Scientist: The target is a winged helix-turn-helix domain-containing protein from an Omnitrophica bacterium: MQDEYYLIGETAGKIYKALLASGETTSAKLQKAVGMKDTALFNQALGWLAREDKISMKWTGRTVKLSLLSQDSY

The starting antibody Fv, with heavy (HC) and light (LC) chains each numbered sequentially, is: VH: EVQLLESGGGLVQPGGSLRLSCAASGFSISSATMAWVRQAPGKGLEWVSRIDRLFGVTHYADSVKGRFTISRDNSKNTLYLQMNSLRAEDTAVYYCAGVEVLRFFLGGSEKKKLKGHWGQGTLVTVSS VL: DIQMTQSPSSLSASVGDRVTITCRASQSIDSYLAWYQQKPGKAPKLLIYKASTLQTGVPSRFSGSGSGTEFSLTISGLQPDDFATYYCQQTYSFKSTFGQGTKVEIK

Structure prediction before any mutation:
């Protein structure tokens, strides 16, 4: 059974792995790379990763650059 | 009470394999970042490998990449290190370590704290 | 990889002394640095993470400071329980690294 919380988590995993492979990229390029048509779901997953302190957001005008953070000890 | 208990160390010949286990209690490893850190006799700490708390992504020191594999079994609350192609330089006490992320409110703001845990280590000796 | 260099390698001090250990990174690690204490024959213990945040239960005589490439651990009012080896660790990179350690000995 699939619900909204599962979809957010699954999408977050795809985003995380895509950023690990690409390094810093834009939100638009990242969404395309993960193949996510649903922009609302993509942004929900991105927000969850930001809440987990796993991504950095750098704004230049209306464009955001995204990259991974590693903040846990060990 | 949190406890990490390593096992599986021993004497092994160069080129051999060994699997270390780390049984955790008092917290769930599925929501923690877990790591292996080693210490050669009389030497300092060397980070070996980590499995991140989110999505289980793994990372390795260059000295062990391709030879060692970190993994976990969430149903057994146990972390593993599979060590292949062992060398004399791999001789060390191997520590299991983990960090939990705790979130709470202070002064109306959400705060984050880390709780670090270590096992007592298991000795691996690679010798002819 | 990011190299972490501690200084001094060892020091001798008396109970009640103020001691400072430094840790330098080969490139900026922002504030993603942890400090560990290890006594002979024992596992390491996390003291400080994110450069300056004490783990719960760590005495307030321990403090950490720094950002970027230079960091310090200070023990104000050294106690017998504090004679140990101290390690810094950068947690900025996915491939984490430790400093070589600083041994604090009784004078």
């Amino acid at each position: 059974m699939q619900d909204e919380y599962y979809l957010i988590g699954e999408t977050a995993g795809k985003i995380y792995k895509a950023l690990l492979a690409s390094g810093e990229t834009t939100s638009a390029k990242l969404q395309k790379a993960v193949g996510m048509k649903d922009t609302a779901l993509f942004n929900q997953a991105l927000g969850w990763l930001a809440r987990e302190d796993k991504i950095s957001m750098k704004w230049t005008g209306r464009t955001v650059k995204l990259s991974l953070l590693s903040q846990d000890s060990y | 009470e949190v406890q990490l208990l390593e096992s599986g160390g021993g004497l092994v010949q160069p080129g051999g394999s060994l699997r270390l286990s780390c049984a955790a209690s008092g917290f769930s490893i599925s929501s923690a970042t877990m790591a292996w850190v080693r210490q050669a006799p009389g030497k300092g700490l060397e980070w070996v490998s980590r499995i991140d708390r989110l999505f289980g992504v793994t990372h390795y020191a260059d000295s062990v990449k391709g030879r060692f594999t970190i993994s976990r079994d969430n149903s057994k609350n146990t972390l593993y290190l599979q060590m292949n192609s062992l060398r004399a330089e791999d001789t060390a006490v191997y520590y299991c370590a983990g960090v939990e992320v705790l979130r709470f409110f202070l002064g109306g703001s959400e705060k984050k704290k880390l709780k670090g845990h270590w096992g007592q280590g298991t000795l691996v000796t690679v010798s002819s | 990889d990011i190299q972490m260099t501690q200084s001094p390698s060892s020091l001798s001090a008396s109970v009640g002394d103020r001691v400072t250990i430094t840790c330098r990174a080969s490139q900026s690690i922002d504030s993603y640095l942890a400090w560990y204490q290890q006594k002979p024959g024992k596992a390491p213990k996390l003291l400080i993470y994110k450069a300056s945040t004490l783990q719960t239960g760590v005495p307030s005589r321990f403090s950490g400071s720094g950002s970027g490439t230079e960091f310090s651990l200070t023990i104000s009012g050294l106690q017998p329980d504090d004679f140990a080896t101290y390690y810094c660790q950068q947690t900025y990179s996915f491939k984490s690294t430790f400093g070589q350690g600083t041994k604090v000995e009784i004078k």

Colleague: All structures and outcomes here are computed predictions, untested by experiment.

Scientist: Is the HC G98M/V99I variant going to bind the target worse?

Colleague: Yes, far worse, by prediction. In the parent's CDR-H3, V99 rests against target Y74 and G98 grazes it. The variant cannot be placed reliably, so contacts don't reveal which change is responsible.

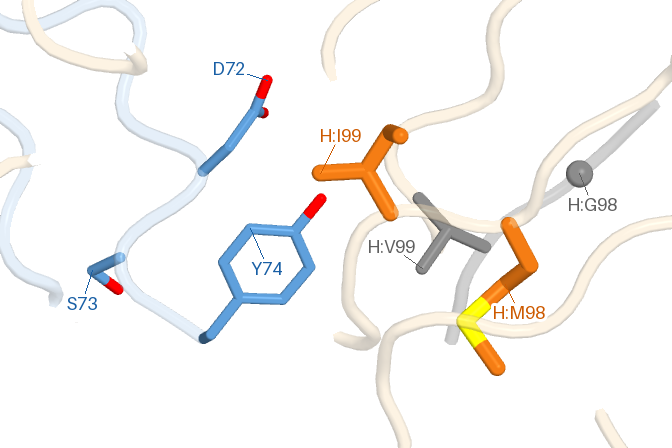
HC G98M/V99I near target D72, S73 and Y74, with old side chains gray, new ones orange and target residues blue. Throughout, dashed lines are the polar contacts of just the one model drawn; the text goes by what most predictions agree on, which may be fewer bonds.

Scientist: HC L102R/E110V: keep or toss, binding-wise?

Colleague: Either. Predicted binding is about the same, and the parent stays. Neither side chain at HC 102 makes lasting contact. HC 110 trades a salt bridge with target R51 for packing against it, suggesting that bridge is dispensable.

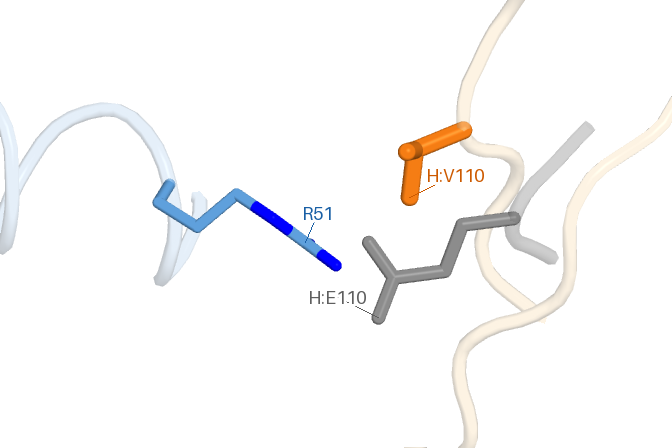
HC E110V beside target R51.

Scientist: Does HC T33D/V99L hurt binding?

Colleague: No, it is predicted to help, and this becomes the parent. In CDR-H1, T33 only skims the target's tail, whereas D33 forms a salt bridge with target K54, despite lying near target D72. HC D52 also gains a bridge to that lysine, and HC L99 preserves packing with target Y74. Better charge pairing may explain the gain, though neither change is isolated.

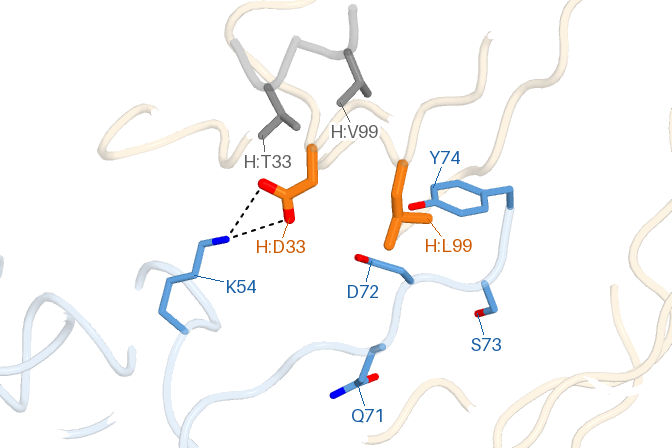
HC T33D/V99L with target K54, D72 and Y74.

Scientist: Would HC R53T with LC Y92A be a gain or a loss for binding?

Colleague: A predicted loss. HC R53 holds target E52 through a salt bridge and a hydrogen bond to its backbone, while the short, neutral threonine makes no stable contact. LC 92 brushes target S70 either way, so losing the arginine is the likelier cause.

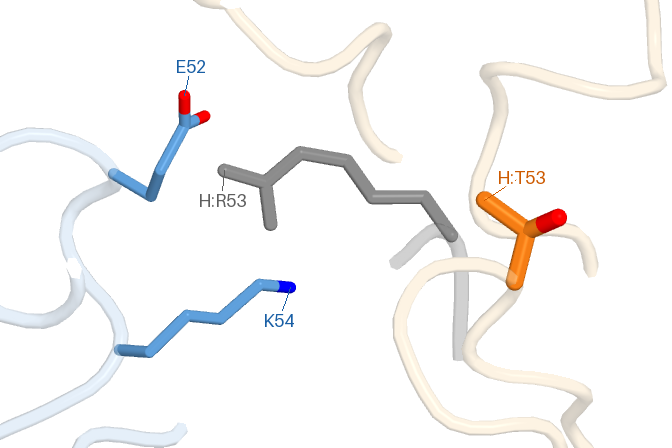
HC R53T near target E52 and K54.

Scientist: What's the effect of HC D52H/H59F on binding?

Colleague: Negative, and strongly so in the prediction. In CDR-H2, D52 hydrogen-bonds to target Y16 and pairs with target K54, while H59 lies against target L20. Histidine at 52 would remove the charge that suits the lysine, but there is no dependable variant structure to confirm that explanation.

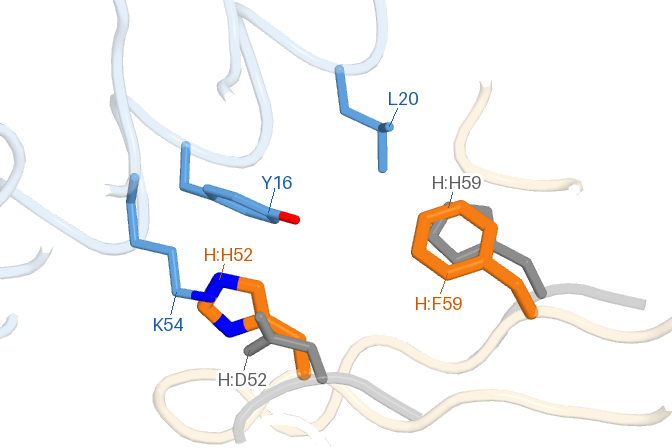
HC D52H/H59F with target Y16, L20 and K54.

Scientist: Is the variant with HC G116D and LC T91I going to bind worse?

Colleague: Yes, it is expected to. HC D116 gains a hydrogen bond to target Y74, which glycine hardly reaches. However, LC I91 loses threonine's packing with target D72 and S73, and the backbone hydrogen bond to target Q71. This polar stretch may prefer a small, polar neighbour.

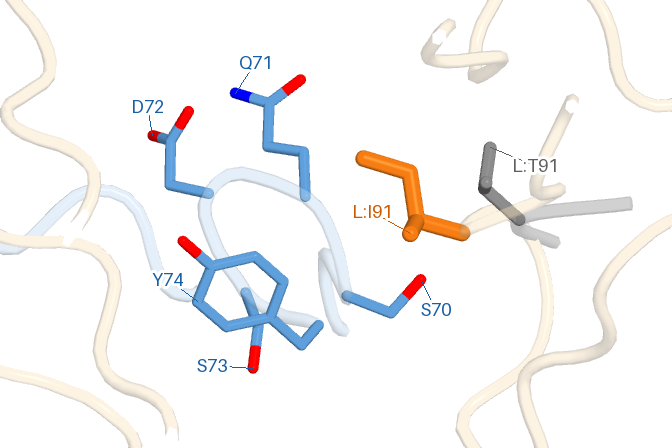
LC T91I along target S70 to Y74.

Scientist: HC L54Y with LC Q89E: keep or toss?

Colleague: Toss; modelled binding worsens sharply. HC L54 nestles among target W48, E52 and K54, and LC Q89 hydrogen-bonds to the backbone of target D72. Tyrosine may be too bulky, or glutamate unwelcome near an acidic residue, but the complex is too uncertain to tell.

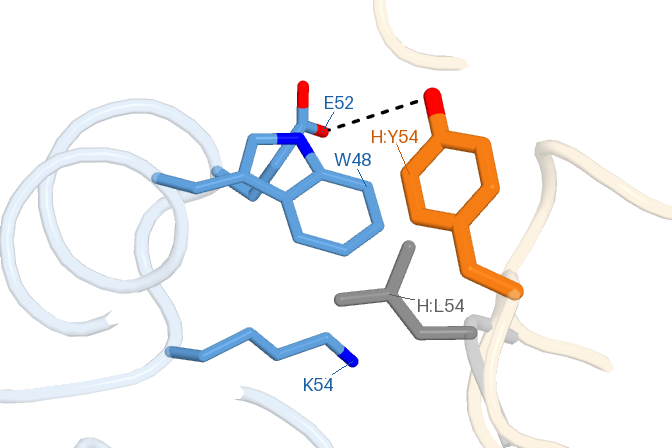
HC L54Y among target W48, E52 and K54.

Scientist: Does HC L54F/A97V hurt binding?

Colleague: Yes, predicted binding suffers badly, with no trustworthy placement. Another aromatic replacing HC L54 hints at limited room beside target W48. Yet HC A97 contacts target Y74, and valine could crowd that site too.

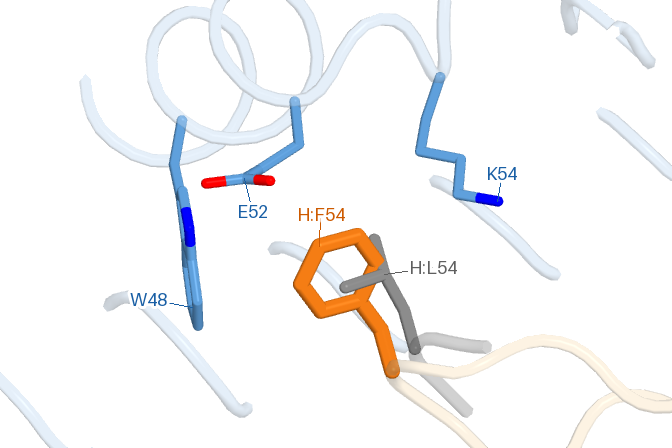
HC L54F among target W48, E52 and K54.

Scientist: Would HC L99I/G116I be a gain or a loss?

Colleague: A loss in computed binding. HC I99 still meets target Y74, while HC 116 goes from grazing that tyrosine to grazing target D72. The tyrosine loses packing from HC A97 and a hydrogen bond from HC W118, so the beta-branched side chains may disturb how it sits.

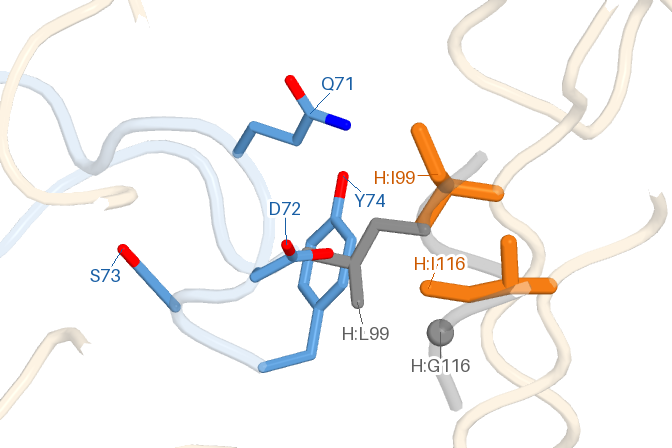
HC L99I/G116I beside target Q71 to Y74.

Scientist: What does HC D33P with LC D30F do to binding?

Colleague: Negative, as modelled. HC D33 loses its salt bridge with target K54, leaving proline just brushing target Q71. LC D30 loses its bridge with target K58, and phenylalanine finds no lasting partner. Either missing acid could matter.

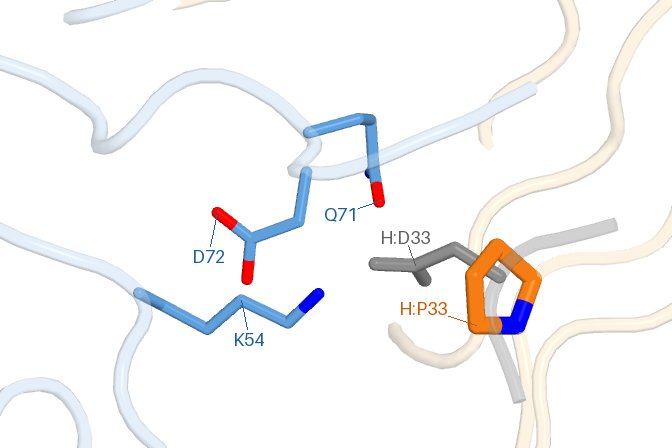
HC D33P near target K54, Q71 and D72.

Scientist: Is the variant with HC G98M and LC Y92R going to bind worse?

Colleague: Yes, worse in the prediction. HC 98 stays in marginal contact with the target's tail. LC R92 hydrogen-bonds to target S67, L68 and S70, where tyrosine only skims S70, but brings positive charge near target K58. That repulsion, or salt bridges lost at target R51, E52 and K54, may outweigh the new bonds.

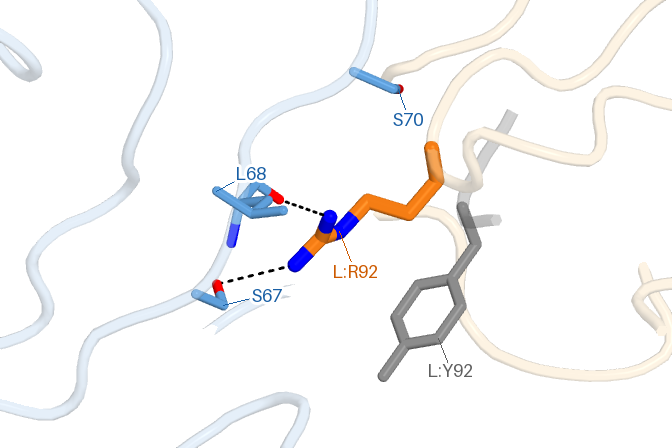
LC Y92R with target S67, L68 and S70.

Scientist: LC T91I/F94G: keep or toss, binding-wise?

Colleague: Toss; predicted binding falls steeply. In CDR-L3, F94 covers target L20, L68, L69 and S70, and glycine has no side chain to offer this largely hydrophobic patch. LC I91 again gives up contacts with the tail. The drop exceeds that of the earlier T91I variant, which points toward the lost ring without isolating it.

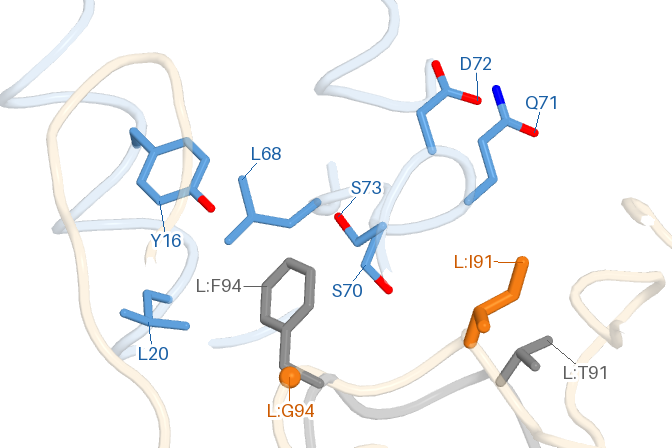
LC T91I/F94G with target L20, L68 and S70 to S73.

Scientist: Does HC H59V/G98M hurt binding?

Colleague: No, it is predicted to help greatly, and this becomes the parent. HC V59 contacts target L20 as histidine does, plausibly as a better hydrophobic match. HC M98, like glycine, only grazes target Y74. The binder shifts, however: framework HC V37 and W47 now meet that tyrosine, W47 with a hydrogen bond, and like-charge pairings at target K54 and D72 disappear, along with a salt bridge to D72. G98M also occurs in losing variants, so the credit belongs to the combination.

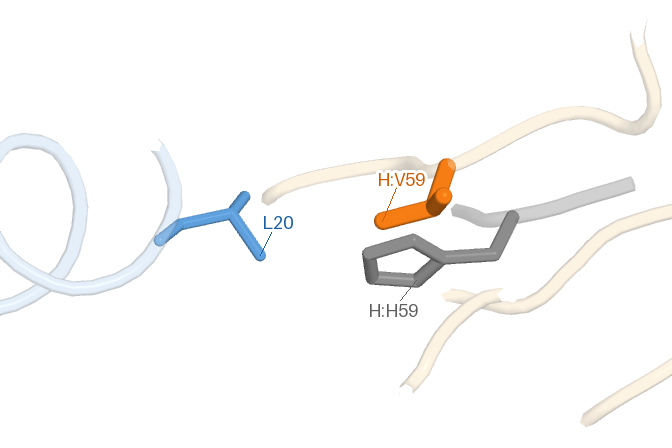
HC H59V beside target L20.

Scientist: Would HC K113V/K115N be a gain or a loss?

Colleague: A large predicted loss. HC K113 forms a salt bridge with target D53, and HC K115 lightly touches the target's tail. Neither replacement keeps a steady contact, and the backbone hydrogen bond between HC G116 and target Y74 goes too. The lysines may help position CDR-H3 against this acidic surface.

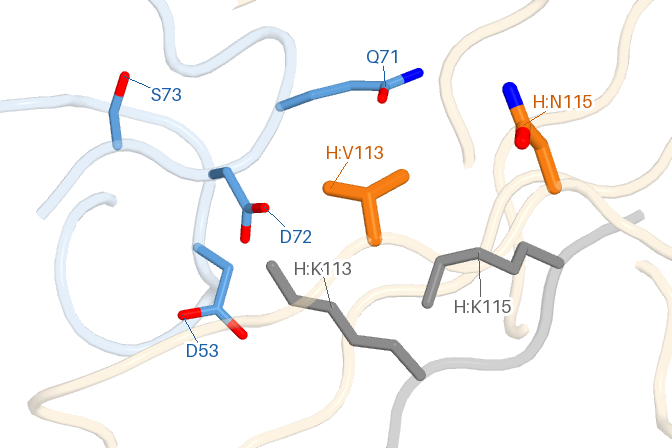
HC K113V/K115N with target D53 and Q71 to S73.

Scientist: What's the effect of HC L102Y with LC Q89L?

Colleague: Negative, by prediction. In this parent, HC L102 lies against target E52 and D53, whereas tyrosine scarcely reaches D53. LC 89 contacts target Y74 either way, but packing elsewhere is lost at target R51, S73 and Y74, suggesting a looser fit.

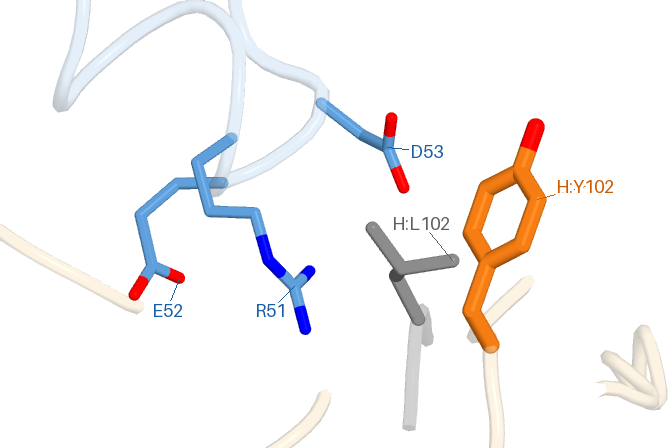
HC L102Y near target R51, E52 and D53.

Scientist: Which design comes out best overall?

Colleague: The one carrying HC T33D/H59V/G98M/V99L, with LC unchanged. It is predicted to bind far better than the start, with moderate confidence in its interface: VH: EVQLLESGGGLVQPGGSLRLSCAASGFSISSADMAWVRQAPGKGLEWVSRIDRLFGVTVYADSVKGRFTISRDNSKNTLYLQMNSLRAEDTAVYYCAMLEVLRFFLGGSEKKKLKGHWGQGTLVTVSS VL: DIQMTQSPSSLSASVGDRVTITCRASQSIDSYLAWYQQKPGKAPKLLIYKASTLQTGVPSRFSGSGSGTEFSLTISGLQPDDFATYYCQQTYSFKSTFGQGTKVEIK

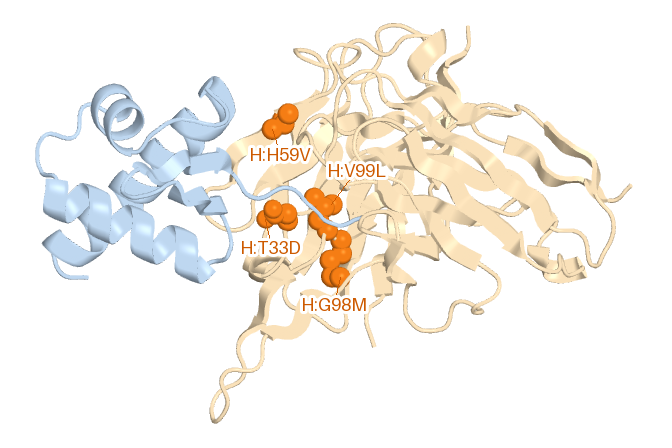
The final complex, with the target pale blue, the binder pale orange and side chains differing from the start as orange spheres.

Scientist: What does this target want from a binder?

Colleague: The predictions favor hydrophobic cover for its helices: HC F55 against target A12, G13, Y16, W48 and L49, HC L54 beside target W48, and HC V59 and LC F94 on target L20. They also favor complementary charges, with acidic HC D33 and D52 at target K54, basic HC R53 at target E52, and basic HC K113 at target D53.

The target's tail sits between the chains, with its Y74 surrounded by HC V37, W47, L99 and W118, and its Q71 to S73 against the small, polar LC T91.

Because the changes come in pairs, the cautions are inferences. The predictions favor avoiding aromatics at HC 54, isoleucine at HC 99 or LC 91, loss of the LC F94 ring, and removal of those paired charges.